# Pairing an antibody with a mixed surface on a nucleotidyltransferase

A surface that places carboxylates beside exposed hydrophobic side chains poses a chemical problem: a partner must cover the nonpolar patches while compensating any charged group it takes out of water. This site on a nucleotidyltransferase combined an acidic loop and strand, a partly hydrophobic helix and several basic residues. The binder was an antibody Fv.

Target sequence: MDEIGKIVSGFDYVSAAYVFGSYVHNDDFNDIDAALVISKELNPYTSFKFEMVVARELERRIKPRFEFDVKILNHSPIEFQYEVLKDGEAVFLRDRDHLCKLSLC

Starting binder: VH: EVQLVESGGGLVQPGGSLRLSCAASGFTLDDFPFSWVRQAPGKGLEWVASINLYYGTTDYADSVKGRFTISADTSKNTAYLQMNSLRAEDTAVYYCARHKRFFYPLALWGQGTLVTVSS VL: DIQMTQSPSSLSASVGDRVTITCRASQDIEFRVAWYQQKPGKAPKLLIYSADLLRSGVPSRFSGSGSGTDFTLTISSLQPEDFATYYCQQSESVPPTFGQGTKVEIK

A model of the two together, with the target as the first chain:
């Protein structure tokens, strides 16, 4: 299991996690983009806090250290969901039905 | 050719108003949080306000809260800072800058626009 | 608010010198500090993020270190283009706050 997937598996509300490429041209950070499918409805503020908690846990535990850009996929724009599912790599799957929680389902 | 270009600075009297613009090119404005950061002549950097269109949130420094309003027009790919009830201590170069996420470091900055508040 | 205290406020150095600049946070911010370079009349330029991660395209003579409350920017061999003002910034919480700056001048 990828180390990212192992860490993310410790968050009970995460149904799946994907790693994907940056959508920002000319972004020269050493960073990793991650998308989460969650099993709980969160409002925008709570979503922001959860994304930050997951990102900070990944930054704390992953060696060498990377900056993580974590987003919850469930209610993200449809174009973003499509790009993550098309080009991303699943690093954790808890729930095989996670795609039905997305707008593209 | 990702860039930010500020405009709208100038000389204004105390109590006056001014609107700054930050035009984004090479990327979509609503994918990233933005901040306005100012620098008084000969002084350090001070965060002023942030907008996150993805979450629909805004944040303001206490020194400007109630006087300044950050906004955006996605059809013009442009962010704005409406500055009302201006004071002499608001005199500064105003930069717009893009965050990766939240208040993560600012990798992309505009050139700055000078606001002078003077009688 | 988290205060960032930078030291020294200015320094004079010669080309080839090793330069160190320190930044202290008023509370534990783990690794959530960035370093910027600013030249007169120009916008700040991000050099280092997450305490010790070098932005792509930044010369390897720049390095960052530290964790918790004490952070350091090091220029291993000062070059003519490095004479500028340097700022640290915490990215732990709102409001994001900057150190007061360190001006590096030619001796």
């Amino acid at each position: 299991m990828d180390e990212i997937g192992k860490i993310v598996s410790g968050f009970d509300y995460v149904s799946a996690a994907y790693v994907f490429g940056s959508y920002v041209h000319n972004d020269d950070f050493n960073d990793i983009d991650a998308a989460l499918v969650i099993s709980k409805e969160l409002n925008p503020y709570t979503s922001f806090k959860f994304e930050m908690v997951v990102a900070r846990e990944l930054e704390r535990r992953i060696k060498p250290r990377f900056e993580f850009d974590v987003k919850i996929l469930n209610h993200s724009p449809i174009e973003f969901q499509y790009e993550v599912l098309k080009d991303g790599e699943a690093v954790f799957l808890r729930d095989r039905d996670h795609l039905c929680k997305l707008s593209l389902c | 050719e990702v860039q930010l270009v500020e405009s709208g600075g100038g000389l204004v009297q105390p109590g006056g108003s001014l609107r700054l613009s930050c035009a984004a090119s090479g990327f979509t404005l609503d994918d990233f949080p933005f901040s306005w950061v100012r620098q008084a002549p000969g002084k350090g950097l001070e965060w002023v306000a942030s907008i996150n269109l993805y979450y629909g949130t805004t944040d303001y420094a206490d020194s400007v809260k109630g006087r300044f309003t950050i906004s955006a027009d996605t059809s013009k790919n442009t962010a704005y800072l409406q500055m009302n009830s201006l004071r002499a201590e608001d005199t500064a170069v105003y930069y717009c800058a893009r965050h990766k996420r939240f208040f993560y470091p600012l990798a992309l900055w505009g050139q700055g626009t000078l606001v002078t508040v003077s009688s | 608010d988290i205060q960032m205290t930078q030291s020294p406020s200015s320094l004079s150095a010669s080309v080839g010198d090793r330069v160190t600049i320190t930044c202290r946070a008023s509370q534990d911010i783990e690794f959530r500090v960035a370093w910027y370079q600013q030249k007169p009349g120009k916008a700040p330029k991000l050099l280092i993020y997450s305490a010790d991660l070098l932005r792509s395209g930044v010369p390897s003579r720049f390095s960052g270190s530290g964790s918790g409350t004490d952070f350091t920017l090091t220029i291993s061999s000062l070059q003519p283009e490095d004479f500028a003002t340097y700022y640290c910034q915490q990215s732990e919480s709102v409001p994001p706050t900057f150190g007061q700056g360190t001006k590096v001048e030619i001796k």

All structures were computed, and each mutation's effect was inferred from the modelled interface rather than measured. Binder residues are labelled HC (heavy chain) or LC (light chain), and unlabelled residues belong to the target. Numbering runs sequentially along each chain, not by an antibody convention. Each mutant was compared with the parent, the best design up to that point.

## 1. HC F103R

The CDR-H3 mutation HC F103R left the ranking about the same. HC Phe103 had no consistent partner, whereas the arginine lay against Met52 and hydrogen-bonded to the backbone of Phe68. The binder also shifted on the target, and salt bridges formed from HC Lys100 to Glu67 and from LC Arg32 to Glu59. These additions brought no net advantage, and the mutation was set aside.

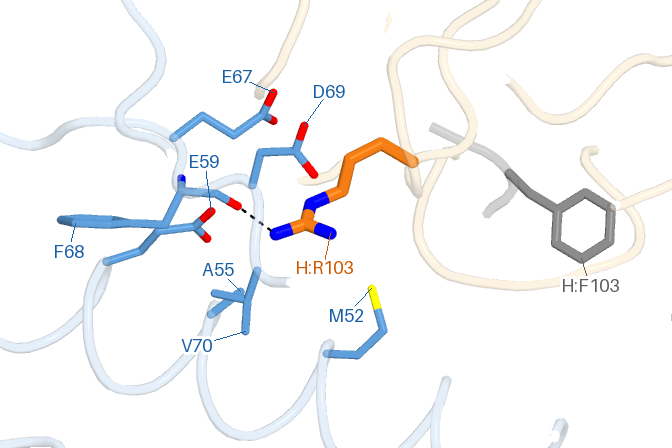
HC F103R near Met52, Glu59 and Phe68, with the old binder laid onto the new pose, the old side chain gray, the new one orange and target residues blue. These views use one predicted model apiece and draw its polar contacts as dashes; some don't hold up in repeat predictions, and the text doesn't count them.

## 2. HC F102Y

HC F102Y, one position earlier in the loop, was predicted to be harmless but no improvement. The phenylalanine had rested against Phe48 and Met52 on the helix. Tyrosine kept only Phe48, and its hydroxyl found no hydrogen-bonding partner on the target. Either ring apparently served, so the parent stayed.

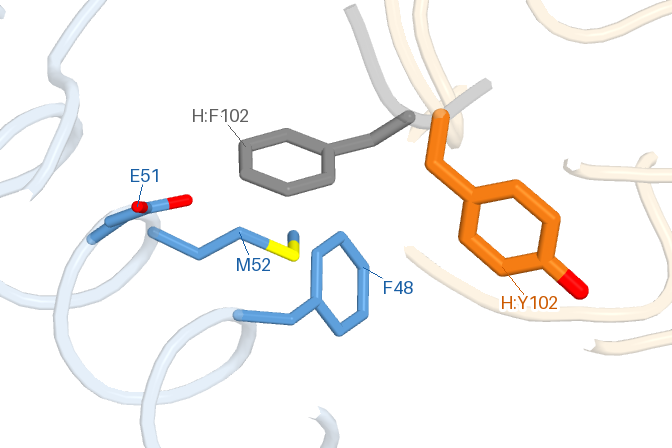
HC F102Y with Phe48, Glu51 and Met52.

## 3. HC F102R and LC S56N

The mutant combining HC F102R with LC S56N ranked higher and became the parent. HC Arg102 gave up Phe48 but kept Met52, adding a salt bridge to Glu59 and a hydrogen bond to the Phe68 backbone. Arginine can suit such a boundary because its methylenes cover nonpolar surface while its tip donates hydrogen bonds.

In CDR-L2, LC Asn56 preserved the serine's backbone pairing with Asp28, made a further hydrogen bond to that backbone and one to Asn30, and touched Phe29. Elsewhere, HC Lys100 gained Glu67, while LC Tyr49 lost its bond to the Asn30 backbone. Neither mutation was tested alone, so the credit could not be divided.

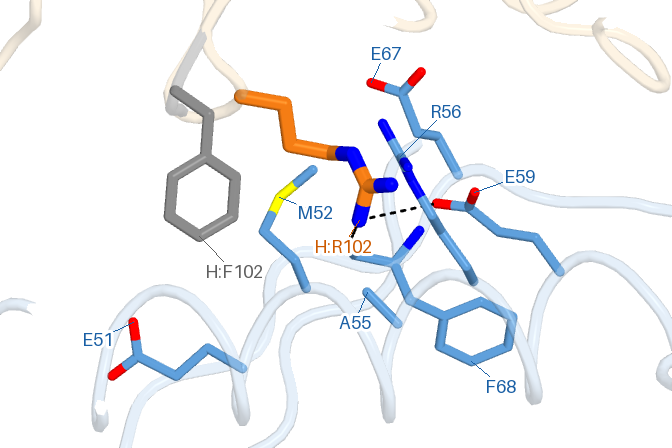
HC F102R with Met52, Glu59 and Phe68.

## 4. HC T57I

HC T57I, in CDR-H2, was predicted to be helpful and was carried forward. Threonine had made no lasting contact, but isoleucine reached Tyr45 and Phe48. Covering these aromatic rings with a larger, nonpolar side chain plausibly explained the gain. HC Arg101 also acquired a salt bridge to Asp33, although HC Arg102 left Met52.

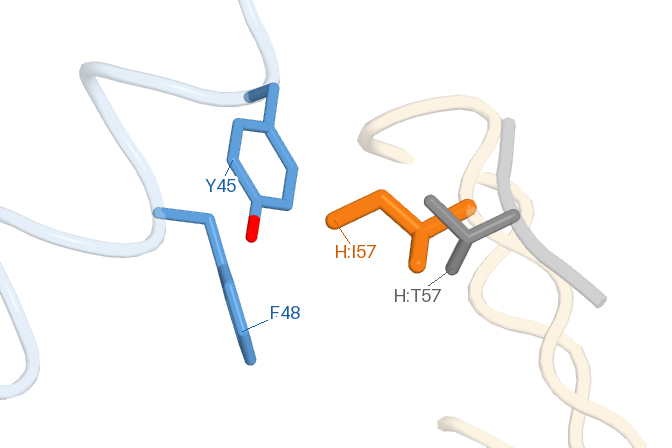
HC T57I with Tyr45 and Phe48.

## 5. HC F103R

In this new background, HC F103R ranked higher and was kept. The phenylalanine had only grazed Phe48. Arginine engaged Met52, Glu59 and the Phe68 backbone, the partners HC Arg102 had when first introduced. In the resulting model, HC Arg102 lay instead by Glu51 and Asp69, and HC Arg101 extended to Asp27 and Asp31.

The neighboring arginines thus appeared to share out the acidic surface. Since the same mutation had been neutral in mutant 1, its value evidently depended on the surrounding sequence.

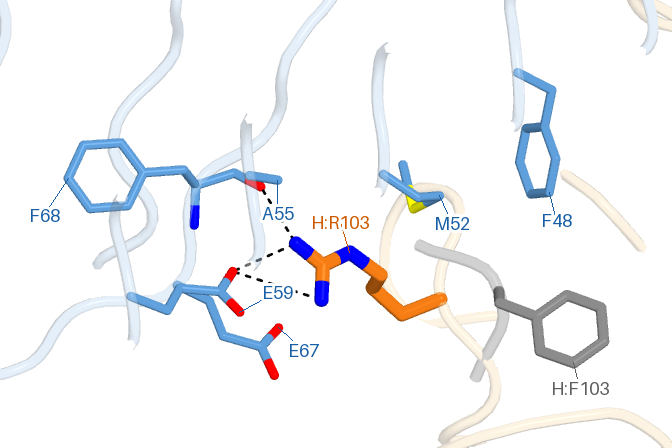
HC F103R with Phe48, Met52, Glu59 and Phe68.

## 6. LC E30D

The ranking hardly moved with LC E30D, in CDR-L1. Glutamate had only brushed Arg60, and the shorter aspartate had no regular target contact. There was probably little to lose at this peripheral position, and the parent was retained.

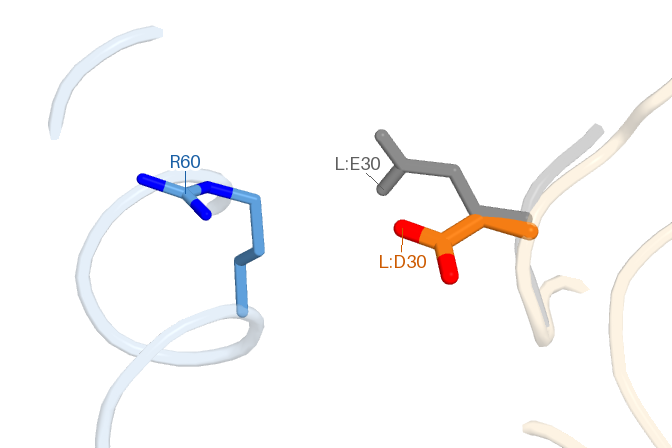
LC E30D with Arg60.

## 7. HC K100D

Reversing a CDR-H3 charge with HC K100D was predicted to be very harmful. Lysine had lain against Phe29 and formed salt bridges with Asp31 and Glu67. Aspartate lost these contacts and placed a negative charge near Asp28, Asp31 and Glu67, while HC Arg101 lost Asp27. Exchanging attraction for repulsion was the likely reason this rejected mutant fared so poorly.

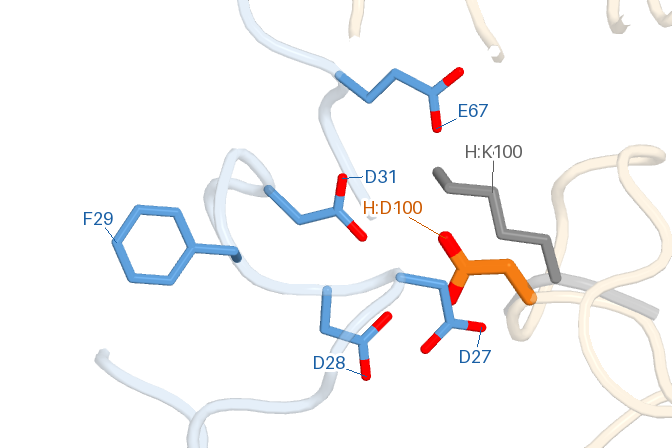
HC K100D with Asp28, Phe29, Asp31 and Glu67.

## 8. LC S91R

The CDR-L3 mutant LC S91R ranked lower and was dropped. Serine and arginine alike made only marginal contact with Arg56, so local contacts did not explain the result. Salt bridges from HC Arg102 to Glu51 and from LC Arg32 to Glu59 disappeared, suggesting that the bulky side chain disturbed nearby loops without finding an acidic partner of its own.

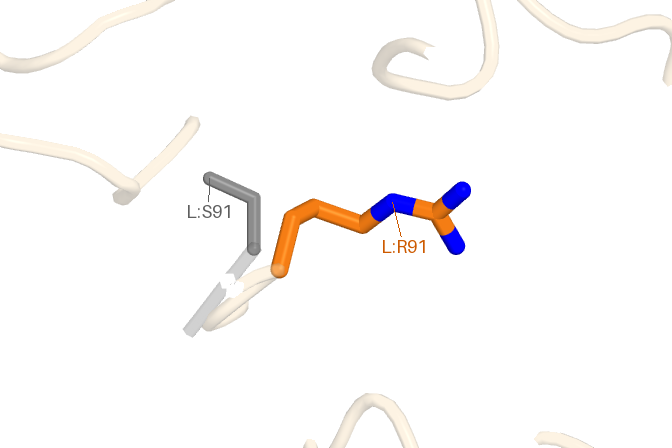
LC S91R, with no target residue close enough to be drawn.

## 9. HC R101K and LC E30D

Together, HC R101K and LC E30D were predicted to be harmful, and neither was kept. HC Arg101 had formed salt bridges with Asp27, Asp33 and Asp69 and rested against Asp31. Lysine held none of them, despite its equal charge, and LC Asp30 again had no partner.

Because LC E30D alone had been neutral on this parent, the lysine was the likelier cause. Arginine's longer reach and broad guanidinium group may have been needed to span the carboxylates.

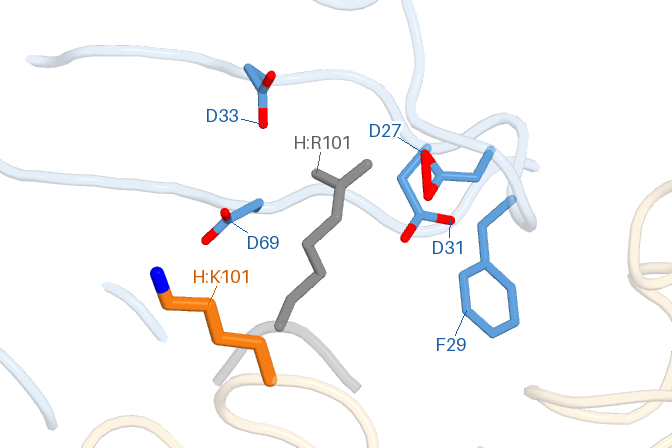
HC R101K with Asp27, Asp31, Asp33 and Asp69.

## 10. HC Y55M

HC Y55M, in CDR-H2, ranked level with the parent and was not adopted. Tyrosine had contacted Pro44, Phe48 and Glu51, hydrogen-bonding to the last. Methionine gave up Glu51 but covered Pro44, Tyr45 and Phe48, while HC Ile57 lost Phe48. Nonpolar coverage seemed to matter more here than that particular hydrogen bond.

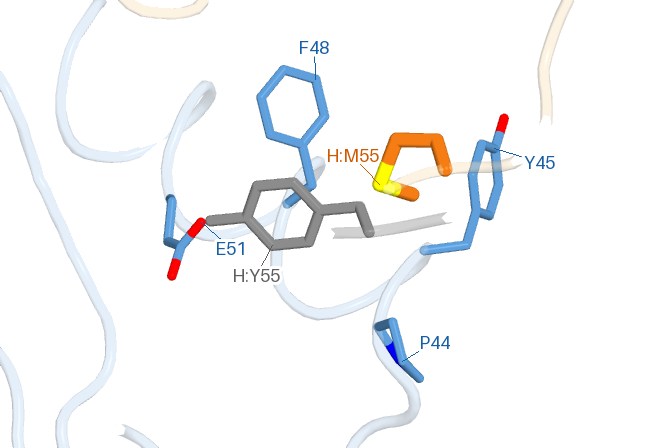
HC Y55M with Pro44, Tyr45, Phe48 and Glu51.

## 11. LC Y49N

The framework mutation LC Y49N lowered the ranking and was discarded. Tyrosine had fitted against Phe29 and Glu67 and hydrogen-bonded to the Asn30 backbone. Asparagine still touched Phe29 and hydrogen-bonded to Glu67, but lost Asn30. Nearby, HC Ala107 left Phe29, and HC Arg101 left Asp27 and Asp31. The large ring may have helped to hold this target loop against both chains.

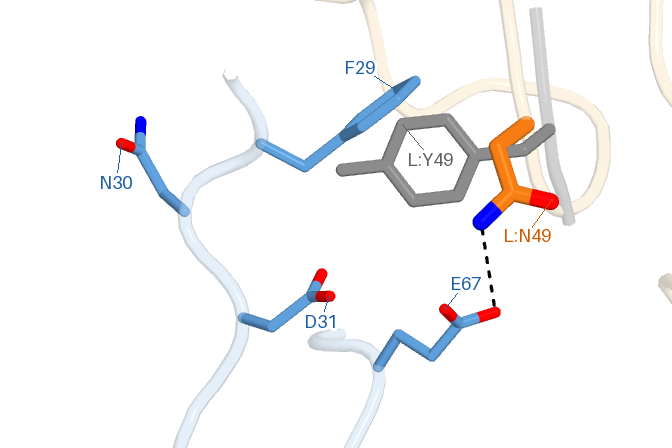
LC Y49N with Phe29, Asn30 and Glu67.

## 12. LC R32K

LC R32K, in CDR-L1, was predicted to be harmless, though not helpful enough to keep. Arginine had paired with Glu59 while lying against the like-charged Arg56. Lysine preserved the salt bridge and withdrew from Arg56, and small gains and losses elsewhere apparently balanced. Either cation seemed adequate for this simple ion pair.

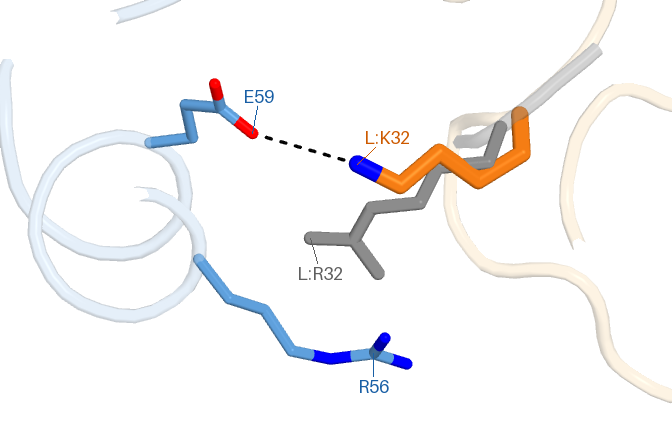
LC R32K with Arg56 and Glu59.

## 13. LC Y49R

With LC Y49R, the design ranked below the parent, which was retained. Arginine maintained the tyrosine's contacts with Phe29 and Glu67 and added salt bridges to Asp31 and Glu67. However, it lacked the bond to the Asn30 backbone, and HC Arg101 again lost Asp27 and Asp31. Both replacements at this position shared those losses, suggesting that tyrosine supported an arrangement that extra ion pairs could not replace.

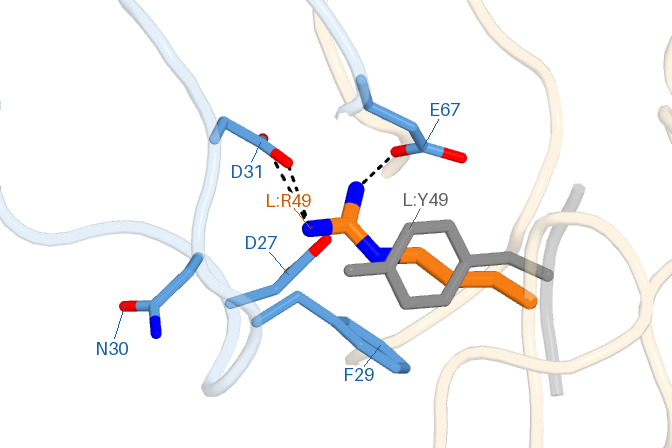
LC Y49R with Phe29, Asn30, Asp31 and Glu67.

## 14. HC R102L

The CDR-H3 mutant HC R102L ranked far lower and was rejected. In the parent, arginine formed salt bridges with Glu51 and Asp69 and hydrogen-bonded to the Val70 backbone, despite lying against the positive Lys71. Leucine merely skimmed Phe48 and the strand from Asp69 to Lys71. Aromatic residues had served here earlier, but in the rearranged loop the position faced polar partners that leucine presumably could not satisfy.

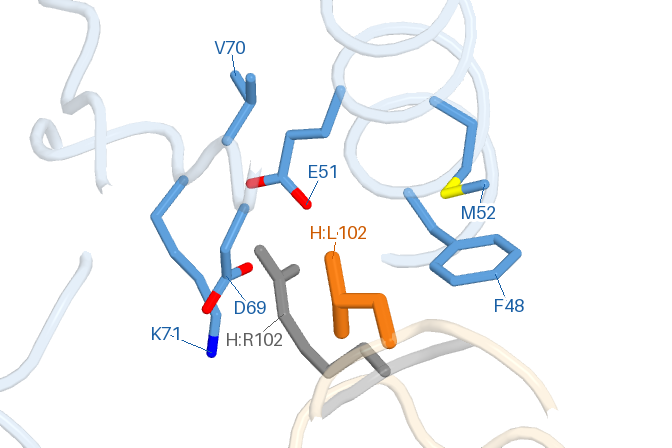
HC R102L with Phe48, Glu51, Asp69, Val70 and Lys71.

## 15. HC R101D

HC R101D, also in CDR-H3, was predicted to be harmful and was not kept. The salt bridges to Asp27, Asp33 and Asp69 vanished, and the aspartate sat near the like charges of Asp31 and Glu67. Since the lysine-containing mutant had also declined, loss of arginine's network was a plausible common cause, with repulsion possibly contributing here.

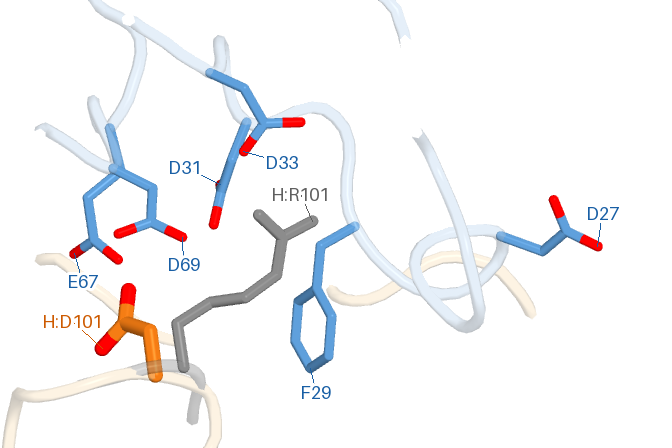
HC R101D with Asp27, Asp31, Asp33, Glu67 and Asp69.

## The resulting design

The best design was mutant 5, carrying HC T57I, HC F102R, HC F103R and LC S56N. It ranked far higher than the starting antibody, although its interface was predicted with only moderate confidence.

Final binder: VH: EVQLVESGGGLVQPGGSLRLSCAASGFTLDDFPFSWVRQAPGKGLEWVASINLYYGITDYADSVKGRFTISADTSKNTAYLQMNSLRAEDTAVYYCARHKRRRYPLALWGQGTLVTVSS VL: DIQMTQSPSSLSASVGDRVTITCRASQDIEFRVAWYQQKPGKAPKLLIYSADLLRNGVPSRFSGSGSGTDFTLTISSLQPEDFATYYCQQSESVPPTFGQGTKVEIK

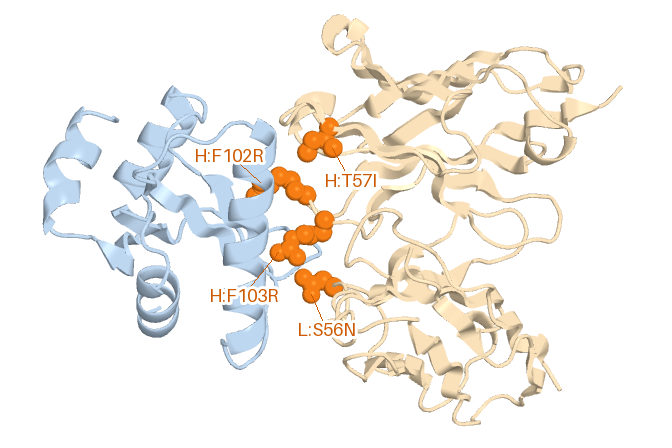
The whole final complex, with the target pale blue, the binder pale orange and side chains that differ from the start as orange spheres.

## What the predictions favored

The predictions favored a basic CDR-H3 with a partner for each charge: HC Lys100 by Asp31 and Glu67, HC Arg101 among Asp27, Asp33 and Asp69, HC Arg102 by Glu51 and Asp69, and HC Arg103 across Met52 and Glu59. The patch around Tyr45 and Phe48 suited nonpolar bulk, with isoleucine at HC 57 and tyrosine or methionine at HC 55.

The loop around Phe29 was best matched by LC Tyr49. It also accepted hydrogen bonds from LC Asn56, whose separate contribution remained unknown. Either arginine or lysine served at LC 32, and either acidic residue at LC 30.

The models argued against acids at HC 100 or 101, leucine at HC 102, and probably even lysine at HC 101. They also disfavored asparagine at LC 49 and arginine at LC 49 or 91. Positive charge appeared useful where it reached a carboxylate without displacing the contacts around it.